# Reading mutations in a minibinder for a Kre9/Knh1-like domain

Target sequence: MRAAVALLAFASSAFAYTVTFPGQNQPWGDSGSNKLTWTKVSTDKQNFTVVLDNQSISGFTPQVLAALVDGASGSTDLNPPNPGWQDGSGYRINLVQDENNLSTIYAQSTQFDIKPSNGSSSTTSKKCDSFFFP

Starting binder sequence: DSELERILDELERLIERRLIREFVRTLRELDERFGEANEEFAEFFKMAREYIRFFERHGGDPSKRGLIDQTFDNFAPNFRKFRRQVEELLRQ

A model of the two together, with the target as the first chain:
């Protein structure tokens, strides 16, 4: 009676990974490795696959950046995919079960930018020479 | 078992030399011969099979070198933990 309800509530709790970097106003650079950070709770799965996606770019193919990431470490560096990090806006990181289960999302970052590596201030003149084309 | 110890030593040497293709081949040998031998290590061998499958899918594509390197670096510590656990068990 009470035990079944308690077990169901415990099983339905949303203990989930949370991406803490990158995110809104926390961009990645476009050269070399980039850092990913997250938190997890004890009931989360031990490993995940990291996928880079961008729903703002028509026809963008999600990019697997790493597999078998140890969720307990709380951070990892990521090597650039081929042909490297591409500058832009509207990126998200998904932490997924594996590459055969991209819709099983454990966590998703907020949207972030990939920018030239030598300066966060490179966007100060962004309004003058950047256009958004839907 | 001396055959198990030989395979474990070879896998460690391959990690140190970063010989990824040979590491996967030898890891497959470990799984085939010892993957069902002890339930205590079932989670390691589940992960090892996932890694072998990953390498079969991606390992032949030079444009995925970053992914291949990163995933190898993610897996290797799990093998080293497994090896320490086996060596400790064998000392008993």
């Amino acid at each position: 009676m009470r035990a079944a309800v308690a077990l169901l509530a415990f099983a339905s709790s949303a203990f989930a990974y949370t991406v803490t970097f990158p995110g809104q106003n926390q961009p990645w650079g476009d050269s070399g490795s980039n850092k990913l950070t997250w938190t997890k709770v004890s009931t989360d799965k031990q490993n995940f696959t990291v996928v880079l996606d961008n729903q703002s770019i028509s026809g963008f193919t999600p990019q697997v950046l790493a597999a078998l990431v140890d969720g307990a470490s709380g951070s990892t560096d990521l090597n650039p995919p081929n042909p490297g990090w591409q500058d832009g806006s509207g990126y998200r990181i998904n932490l997924v079960q594996d590459e055969n289960n991209l819709s099983t999302i454990y966590a998703q970052s907020t949207q972030f930018d990939i920018k030239p590596s030598n300066g966060s201030s490179s966007t100060t003149s962004k309004k003058c020479d950047s256009f958004f084309f839907p | 078992d001396s055959e198990l110890e030989r395979i474990l030593d070879e896998l460690e040497r391959l990690i140190e030399r970063r010989l990824i293709r040979e590491f996967v081949r030898t890891l497959r040998e470990l799984d085939e011969r010892f993957g069902e031998a002890n339930e205590e290590f079932a989670e390691f061998f589940k992960m090892a099979r996932e890694y072998i499958r990953f390498f079969e899918r991606h390992g032949g594509d030079p444009s995925k070198r970053g992914l291949i390197d990163q995933t190898f670096d993610n897996f290797a510590p799990n093998f080293r933990k497994f090896r320490r656990q086996v060596e400790e068990l064998l000392r008993q």

The target is the yeast cell wall synthesis Kre9/Knh1-like N-terminal domain-containing protein from Agaricineae. Helices 3 and 4 of the 92-residue binder lie against target residues V64 to V69, a strand running into a loop, flanked by polar target residues such as N79, N82 and E99.

All structures and binding outcomes here are computed, not measured. Each step mutates the baseline, the best design so far, and mutated positions always belong to the binder.

## Step 1: M to F at position 47

Problem: What does an aromatic ring do here in helix 3?

Solution: Predicted affinity decreases sharply. M47 grazes target N47 and L68, whereas F47 rests on N47 alone. That small difference does not explain so large a drop. The starting design remains the baseline.

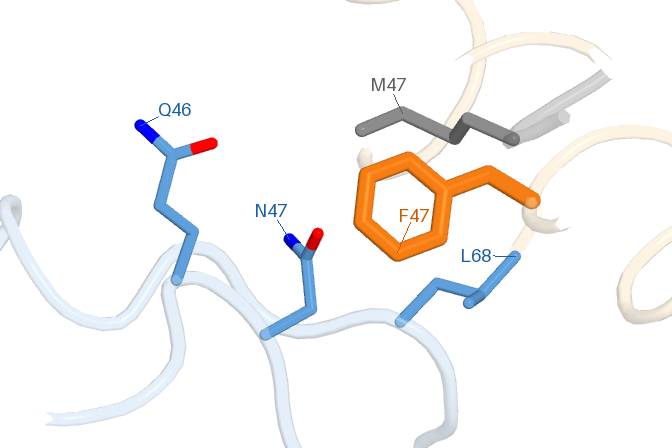
M to F at position 47 near target Q46, N47 and L68, with the old side chain gray, the new one orange and target residues blue. Throughout, dashed lines are the polar contacts of just the one model drawn; the text goes by what most predictions agree on, which may be fewer bonds.

## Step 2: Y to F at position 51

Problem: Does removing this hydroxyl from helix 3 matter?

Solution: The modelled interaction gets stronger, and F51 is kept. Both rings lie against target L68, and binder M47 now settles against it too. A wholly nonpolar ring probably suits the leucine better.

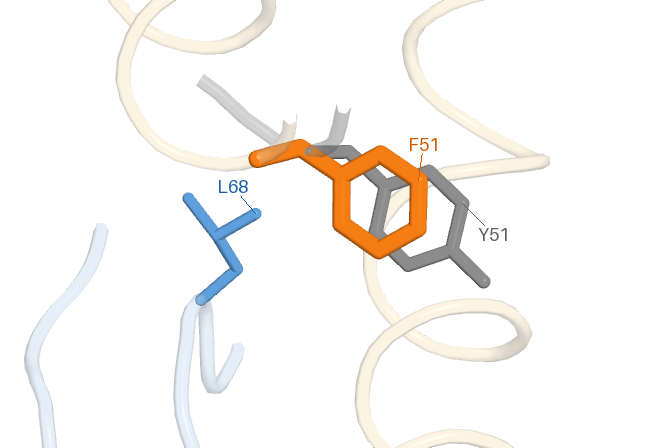
Y to F at position 51 beside target L68.

## Step 3: A to V at position 48, F to M at 75, P to H at 77

Problem: How does one mutation in helix 3 combine with two in helix 4?

Solution: Predicted affinity increases, and all three join the baseline. H77 contacts and hydrogen-bonds to target D70, which proline did not reach. M75 touches target L68 more lightly than phenylalanine did, and position 48 stays off the interface. The binder shifts: its R18 gains backbone hydrogen bonds to K126 and K127 in the target's C-terminal tail, while its Q70 loses one to target T76. H77 plausibly helps, but is not tested alone.

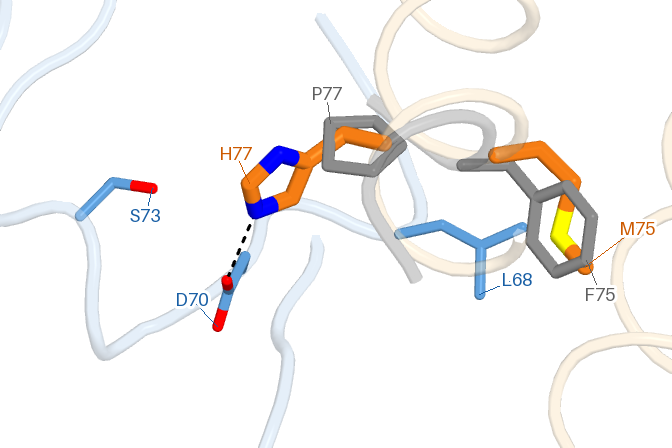
P to H at position 77 and F to M at 75 near target L68, D70 and S73, with the old binder laid onto the new pose.

## Step 4: F to M at positions 51 and 55, D to G at 69

Problem: What if helix 3 loses two rings and helix 4 gains a glycine?

Solution: The modelled interaction gets weaker, so the baseline stands. M51 still meets target L68, and position 55 remains out of contact. G69 gives up aspartate's contacts with target K127 and C128, and the binder shifts, losing tail bonds from R18. Glycine may also loosen the helix.

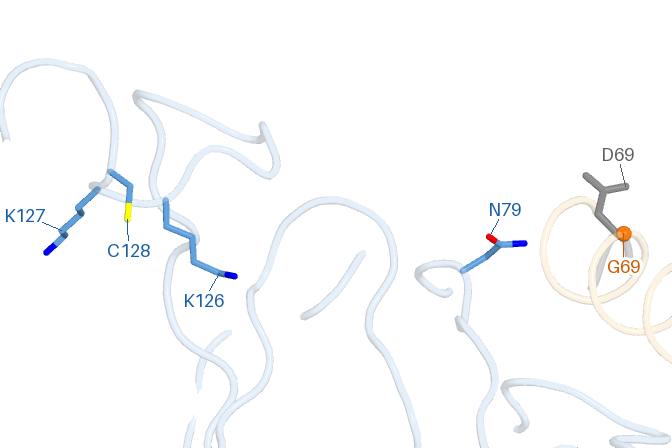
D to G at position 69 near target N79, K126, K127 and C128.

## Step 5: F to Y at position 51, G to Y at 60, N to Y at 74

Problem: What comes of placing tyrosines in helix 3, the following loop and helix 4?

Solution: Predicted affinity falls steeply, and the set is dropped. The complex is too uncertain to read new contacts. N74 had hydrogen-bonded to target A67's backbone beside L68 and V69, where a ring may be too bulky. Replacing G60, previously out of contact, could also strain its loop.

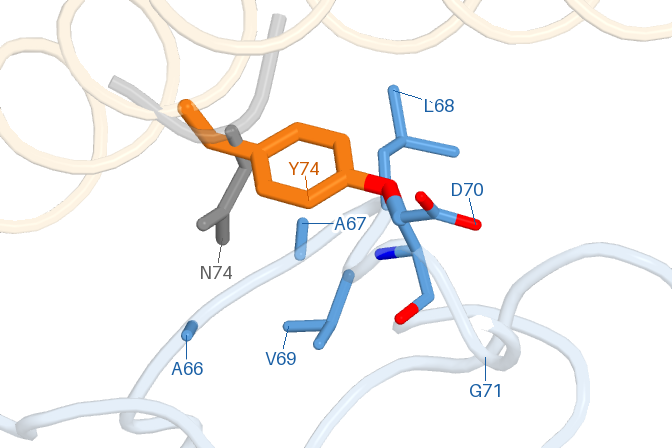
N to Y at position 74 near target A66 to G71.

## Step 6: L to N at position 19, G to S at 66, I to V at 68

Problem: How do one loop mutation and two in helix 4 fare?

Solution: Predicted affinity is about unchanged, as is the baseline. N19 loses leucine's contact with target D129, while V68 picks up target F131. S66 replaces glycine's backbone hydrogen bond to target N79 with a bond to P80's backbone. Gains and losses may cancel.

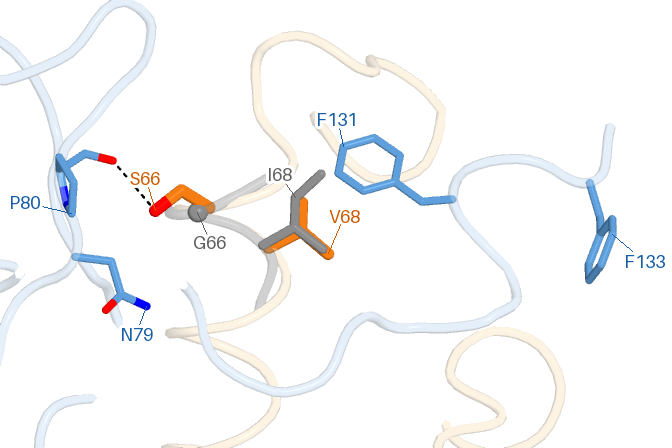
G to S at position 66 and I to V at 68 near target N79, P80, F131 and F133.

## Step 7: G to S at position 35

Problem: Does a small side chain in this loop matter?

Solution: The modelled interaction holds level, and G35 stays. Neither residue engages the target. Binder R18 and R65 lose contacts with target C128 at no evident cost.

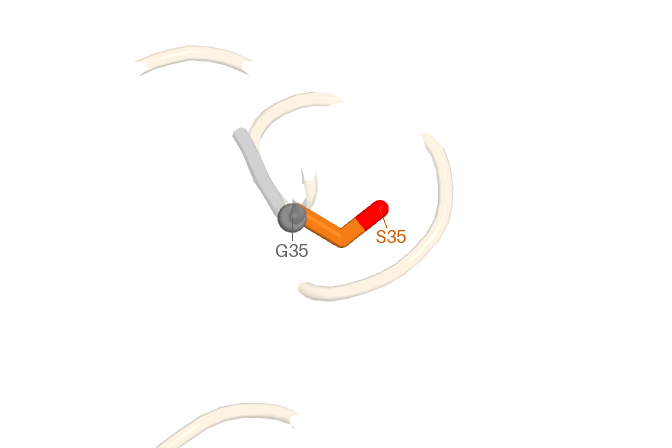
G to S at position 35, with no target residue close enough to draw.

## Step 8: R to M at position 18, R to H at 57, H to N at 77

Problem: What follows from these swaps in a loop, helix 3 and helix 4?

Solution: Predicted affinity decreases, and none is kept. M18 abandons arginine's contacts with target K126 to D129. H57 only brushes target E99, losing the salt bridge and a hydrogen bond to target N100. N77 lets go of target D70. Any of these losses could contribute.

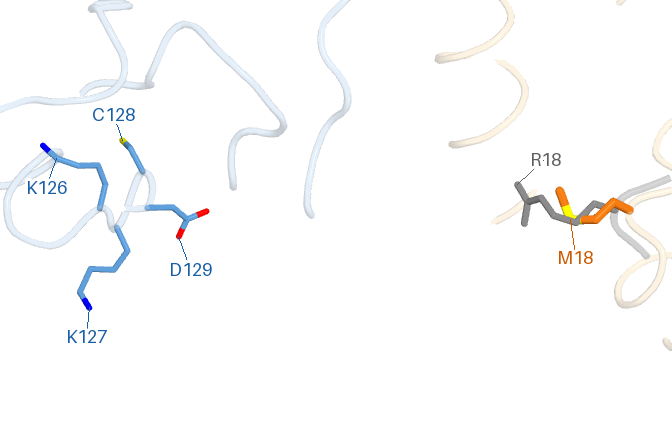
R to M at position 18 near target K126 to D129.

## Step 9: L to A at position 14, G to S at 66, I to V at 68

Problem: What happens when the helix 4 pair from step 6 accompanies a helix 1 mutation?

Solution: Predicted affinity hardly moves, and the baseline stays. S66 again bonds to target P80's backbone, while positions 14 and 68 make no lasting contact. Binder R18 loses its bonds to target K126 and K127, suggesting they are dispensable.

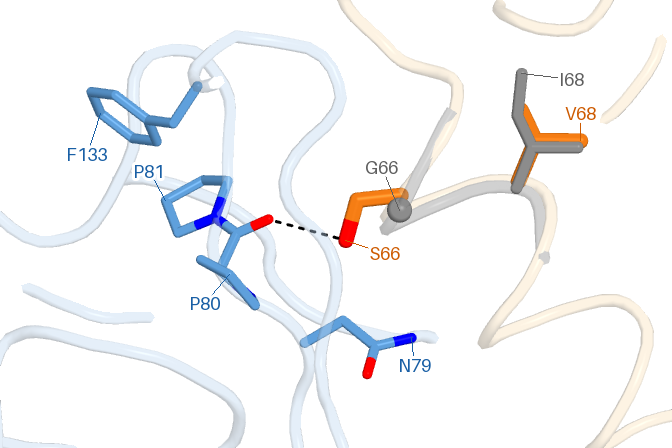
G to S at position 66 and I to V at 68 near target N79, P80, P81 and F133.

## Step 10: E to R at position 50, D to E at 69, N to L at 78

Problem: How does a charge reversal in helix 3 fare with two helix 4 mutations?

Solution: The modelled interaction weakens, and the set is discarded. R50 removes a like-charge pairing with target D98, bonds to target Q97's backbone and forms a salt bridge with target E99. However, binder R57 loses its own bridge to E99, so the arginines may compete. L78 trades a hydrogen bond to target L68's backbone for contact with target D70, a poor chemical match. E69 retains the bond to target C128.

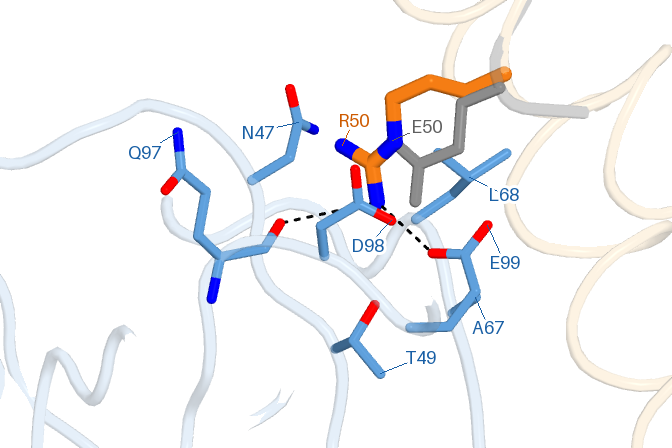
E to R at position 50 near target L68, Q97, D98 and E99.

## Step 11: R to Y at position 21, S to Q at 63, Q to Y at 70

Problem: What do these mutations in helix 2, a loop and helix 4 do?

Solution: A large decrease in predicted affinity rules them out. Y70 keeps glutamine's contact with target A66, adding L78 and hydrogen bonds to T76 and D77's backbone. Q63 adds a bond to target N82. Y21 loses faint tail contacts, and binder R18 loses tail bonds. These contacts do not account for the drop.

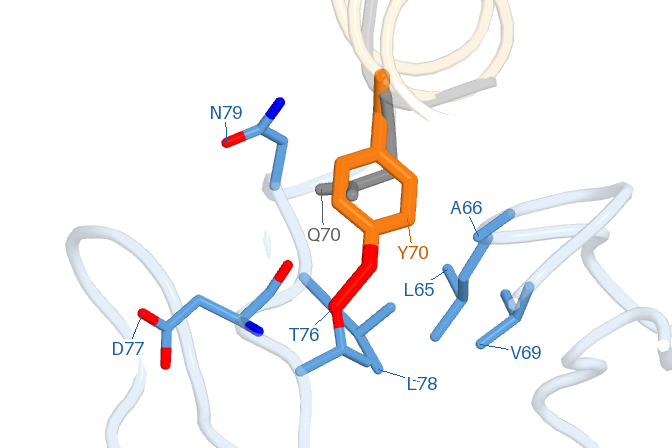
Q to Y at position 70 near target A66, T76, D77 and L78.

## Step 12: S to Q at position 63, G to W at 66, N to I at 74

Problem: What is the effect of a longer loop residue and two hydrophobic ones in helix 4?

Solution: The modelled interaction is about as strong as before, so nothing carries forward. Q63 hydrogen-bonds to target N82, and W66 lies against target L65, P81 and N82. I74 still touches target L68 and V69 but cannot bond to A67's backbone as asparagine did. In the shifted pose, added packing may offset lost hydrogen bonds.

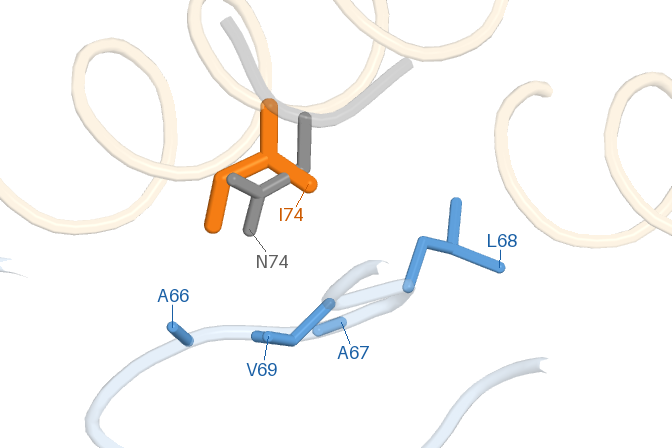
N to I at position 74 near target A66 to V69.

## Step 13: F to L at position 51

Problem: Can leucine stand in for this helix 3 ring?

Solution: Predicted affinity decreases greatly, and F51 stays. No reliable placement of the binder emerges. Phenylalanine lay against target L68, and this lone mutation suggests that hydrophobicity is not enough: the ring's size and shape probably matter.

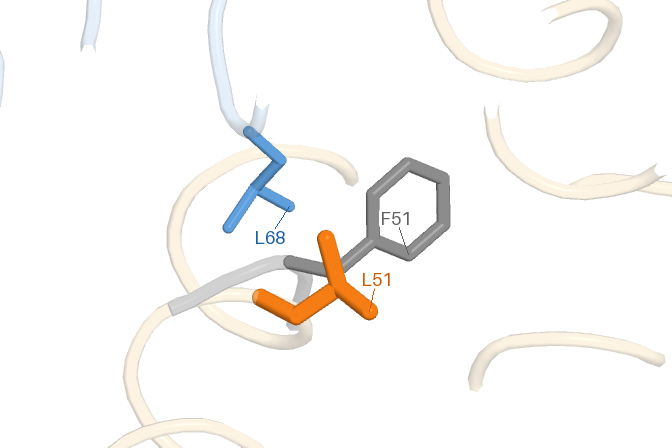
F to L at position 51 beside target L68, with the variant laid onto the earlier pose.

## Step 14: R to N at position 17, F to R at 54, L to F at 67

Problem: How does the binder take mutations in helices 1, 3 and 4?

Solution: The modelled interaction gets much weaker, leaving the baseline in place. R54 still touches target A67 and adds a salt bridge to target E99, but may bring charge to a nonpolar spot. F67 contacts target V64, A66 and A67, losing L65, as the pose shifts. N17 drops a faint contact with target D129. The cause is not isolated.

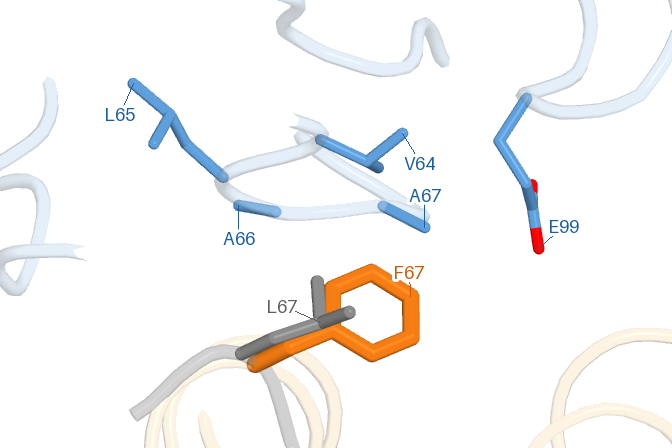
L to F at position 67 near target V64 to A67 and E99.

## Step 15: S to W at position 63

Problem: What does a bulky residue do in the loop before helix 4?

Solution: Predicted affinity stays about the same, and S63 remains. Tryptophan rests against target N82 as serine does, suggesting spare room but little to gain.

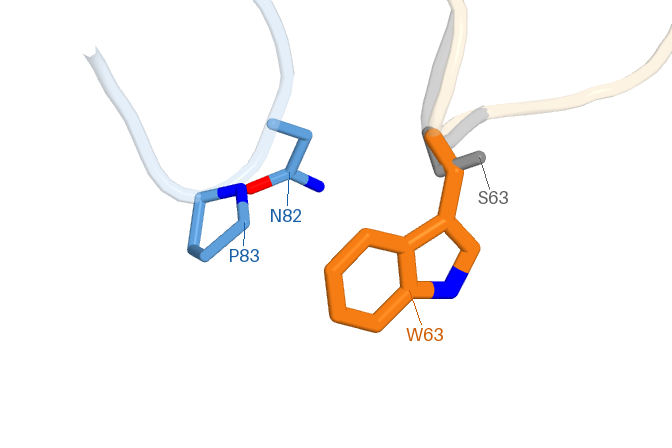
S to W at position 63 near target N82 and P83.

## Step 16: G to N at position 66, D to T at 69, L to M at 90

Problem: What results from these three helix 4 mutations?

Solution: The modelled interaction strengthens, and all three enter the baseline. In place of glycine's backbone bond to target N79, N66 leans on N79 and hydrogen-bonds to target P80's backbone. T69 releases target K127 and C128, binder R18 also loses tail contacts, and position 90 stays off the interface. N66 may suit this polar edge, though the credit cannot be separated.

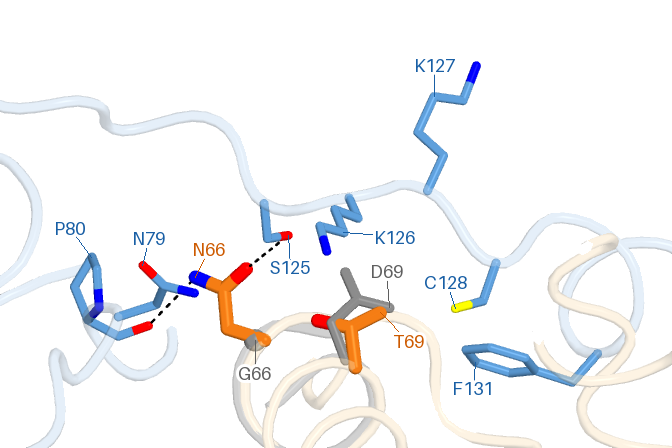
D to T at position 69 and G to N at 66 near target N79, P80, K127 and C128.

## Step 17: E to V at position 43, M to A at 47, L to Y at 67

Problem: How do two smaller side chains in helix 3 combine with a larger one in helix 4?

Solution: Little changes in predicted affinity, and the baseline holds. V43 meets target Q46 more firmly, while A47 only skims target N47 and L68. Y67 keeps leucine's contacts with target V64 to A66, adding A67 and a hydrogen bond to E99. These gains may balance the looser packing at 47.

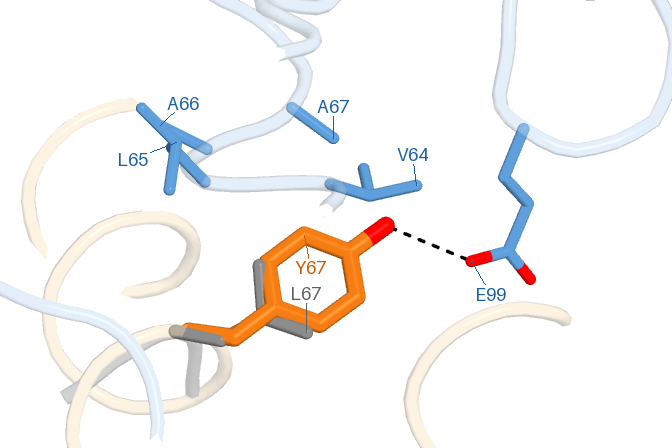
L to Y at position 67 near target V64 to A67 and E99.

## Step 18: E to R at position 43, R to N at 65, L to N at 67

Problem: What do an arginine in helix 3 and two asparagines in helix 4 do?

Solution: Predicted affinity drops heavily, and the set is rejected. R43 merely grazes target D44 and Q46, as N65 does target N82. N67 bonds to target L65's backbone but loses V64 and A66, and binder Q70 loses its bond to target D77. A small polar residue probably covers this hydrophobic strand poorly.

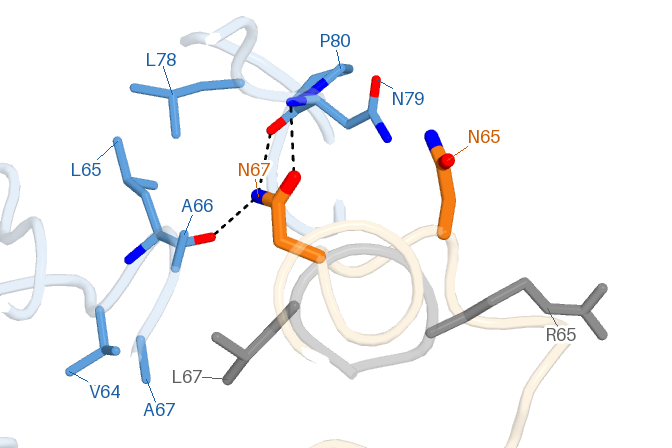
L to N at position 67 and R to N at 65 near target V64 to A67 and L78 to P80.

## What this target wants

The best design carries the mutations from steps 2, 3 and 16. Its interface is confidently modelled, and its predicted affinity is far above the starting design's.

Final binder sequence: DSELERILDELERLIERRLIREFVRTLRELDERFGEANEEFAEFFKMVREFIRFFERHGGDPSKRNLITQTFDNMAHNFRKFRRQVEELMRQ

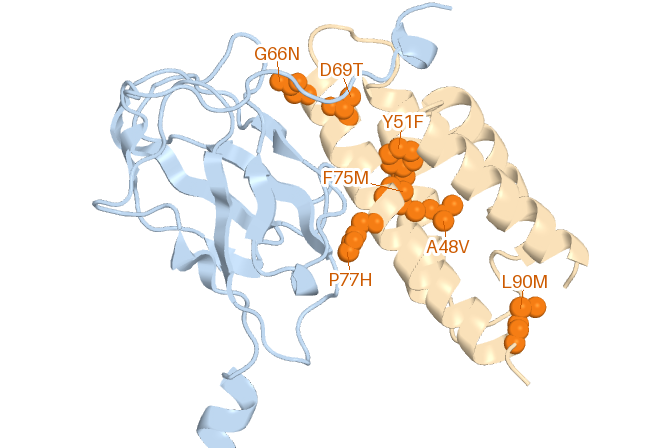
The final complex, with the target pale blue, the binder pale orange and side chains that differ from the start as orange spheres.

The predictions favor a nonpolar center. Binder F51, supported by M47 and M75, covers target L68, and binder F54 covers target A67. Position 67 appears to need a sizeable hydrophobic surface against target V64 to A66, from leucine or possibly tyrosine.

Around that center, the favored design places polar side chains. Binder N66, Q70, T71, N74 and N78 hydrogen-bond to the target's backbone. Binder R57 and H58 pair with target E99, and binder H77 and K81 with target D70. Few of these are tested individually. Position 63 accepts small or large residues, and contacts with the target's tail appear optional.

The clearest things to avoid, by these predictions, are leucine at 51 and phenylalanine at 47. Combined mutations also caution against arginine at 50 or 54, asparagine at 67, and tyrosine at 70 or 74.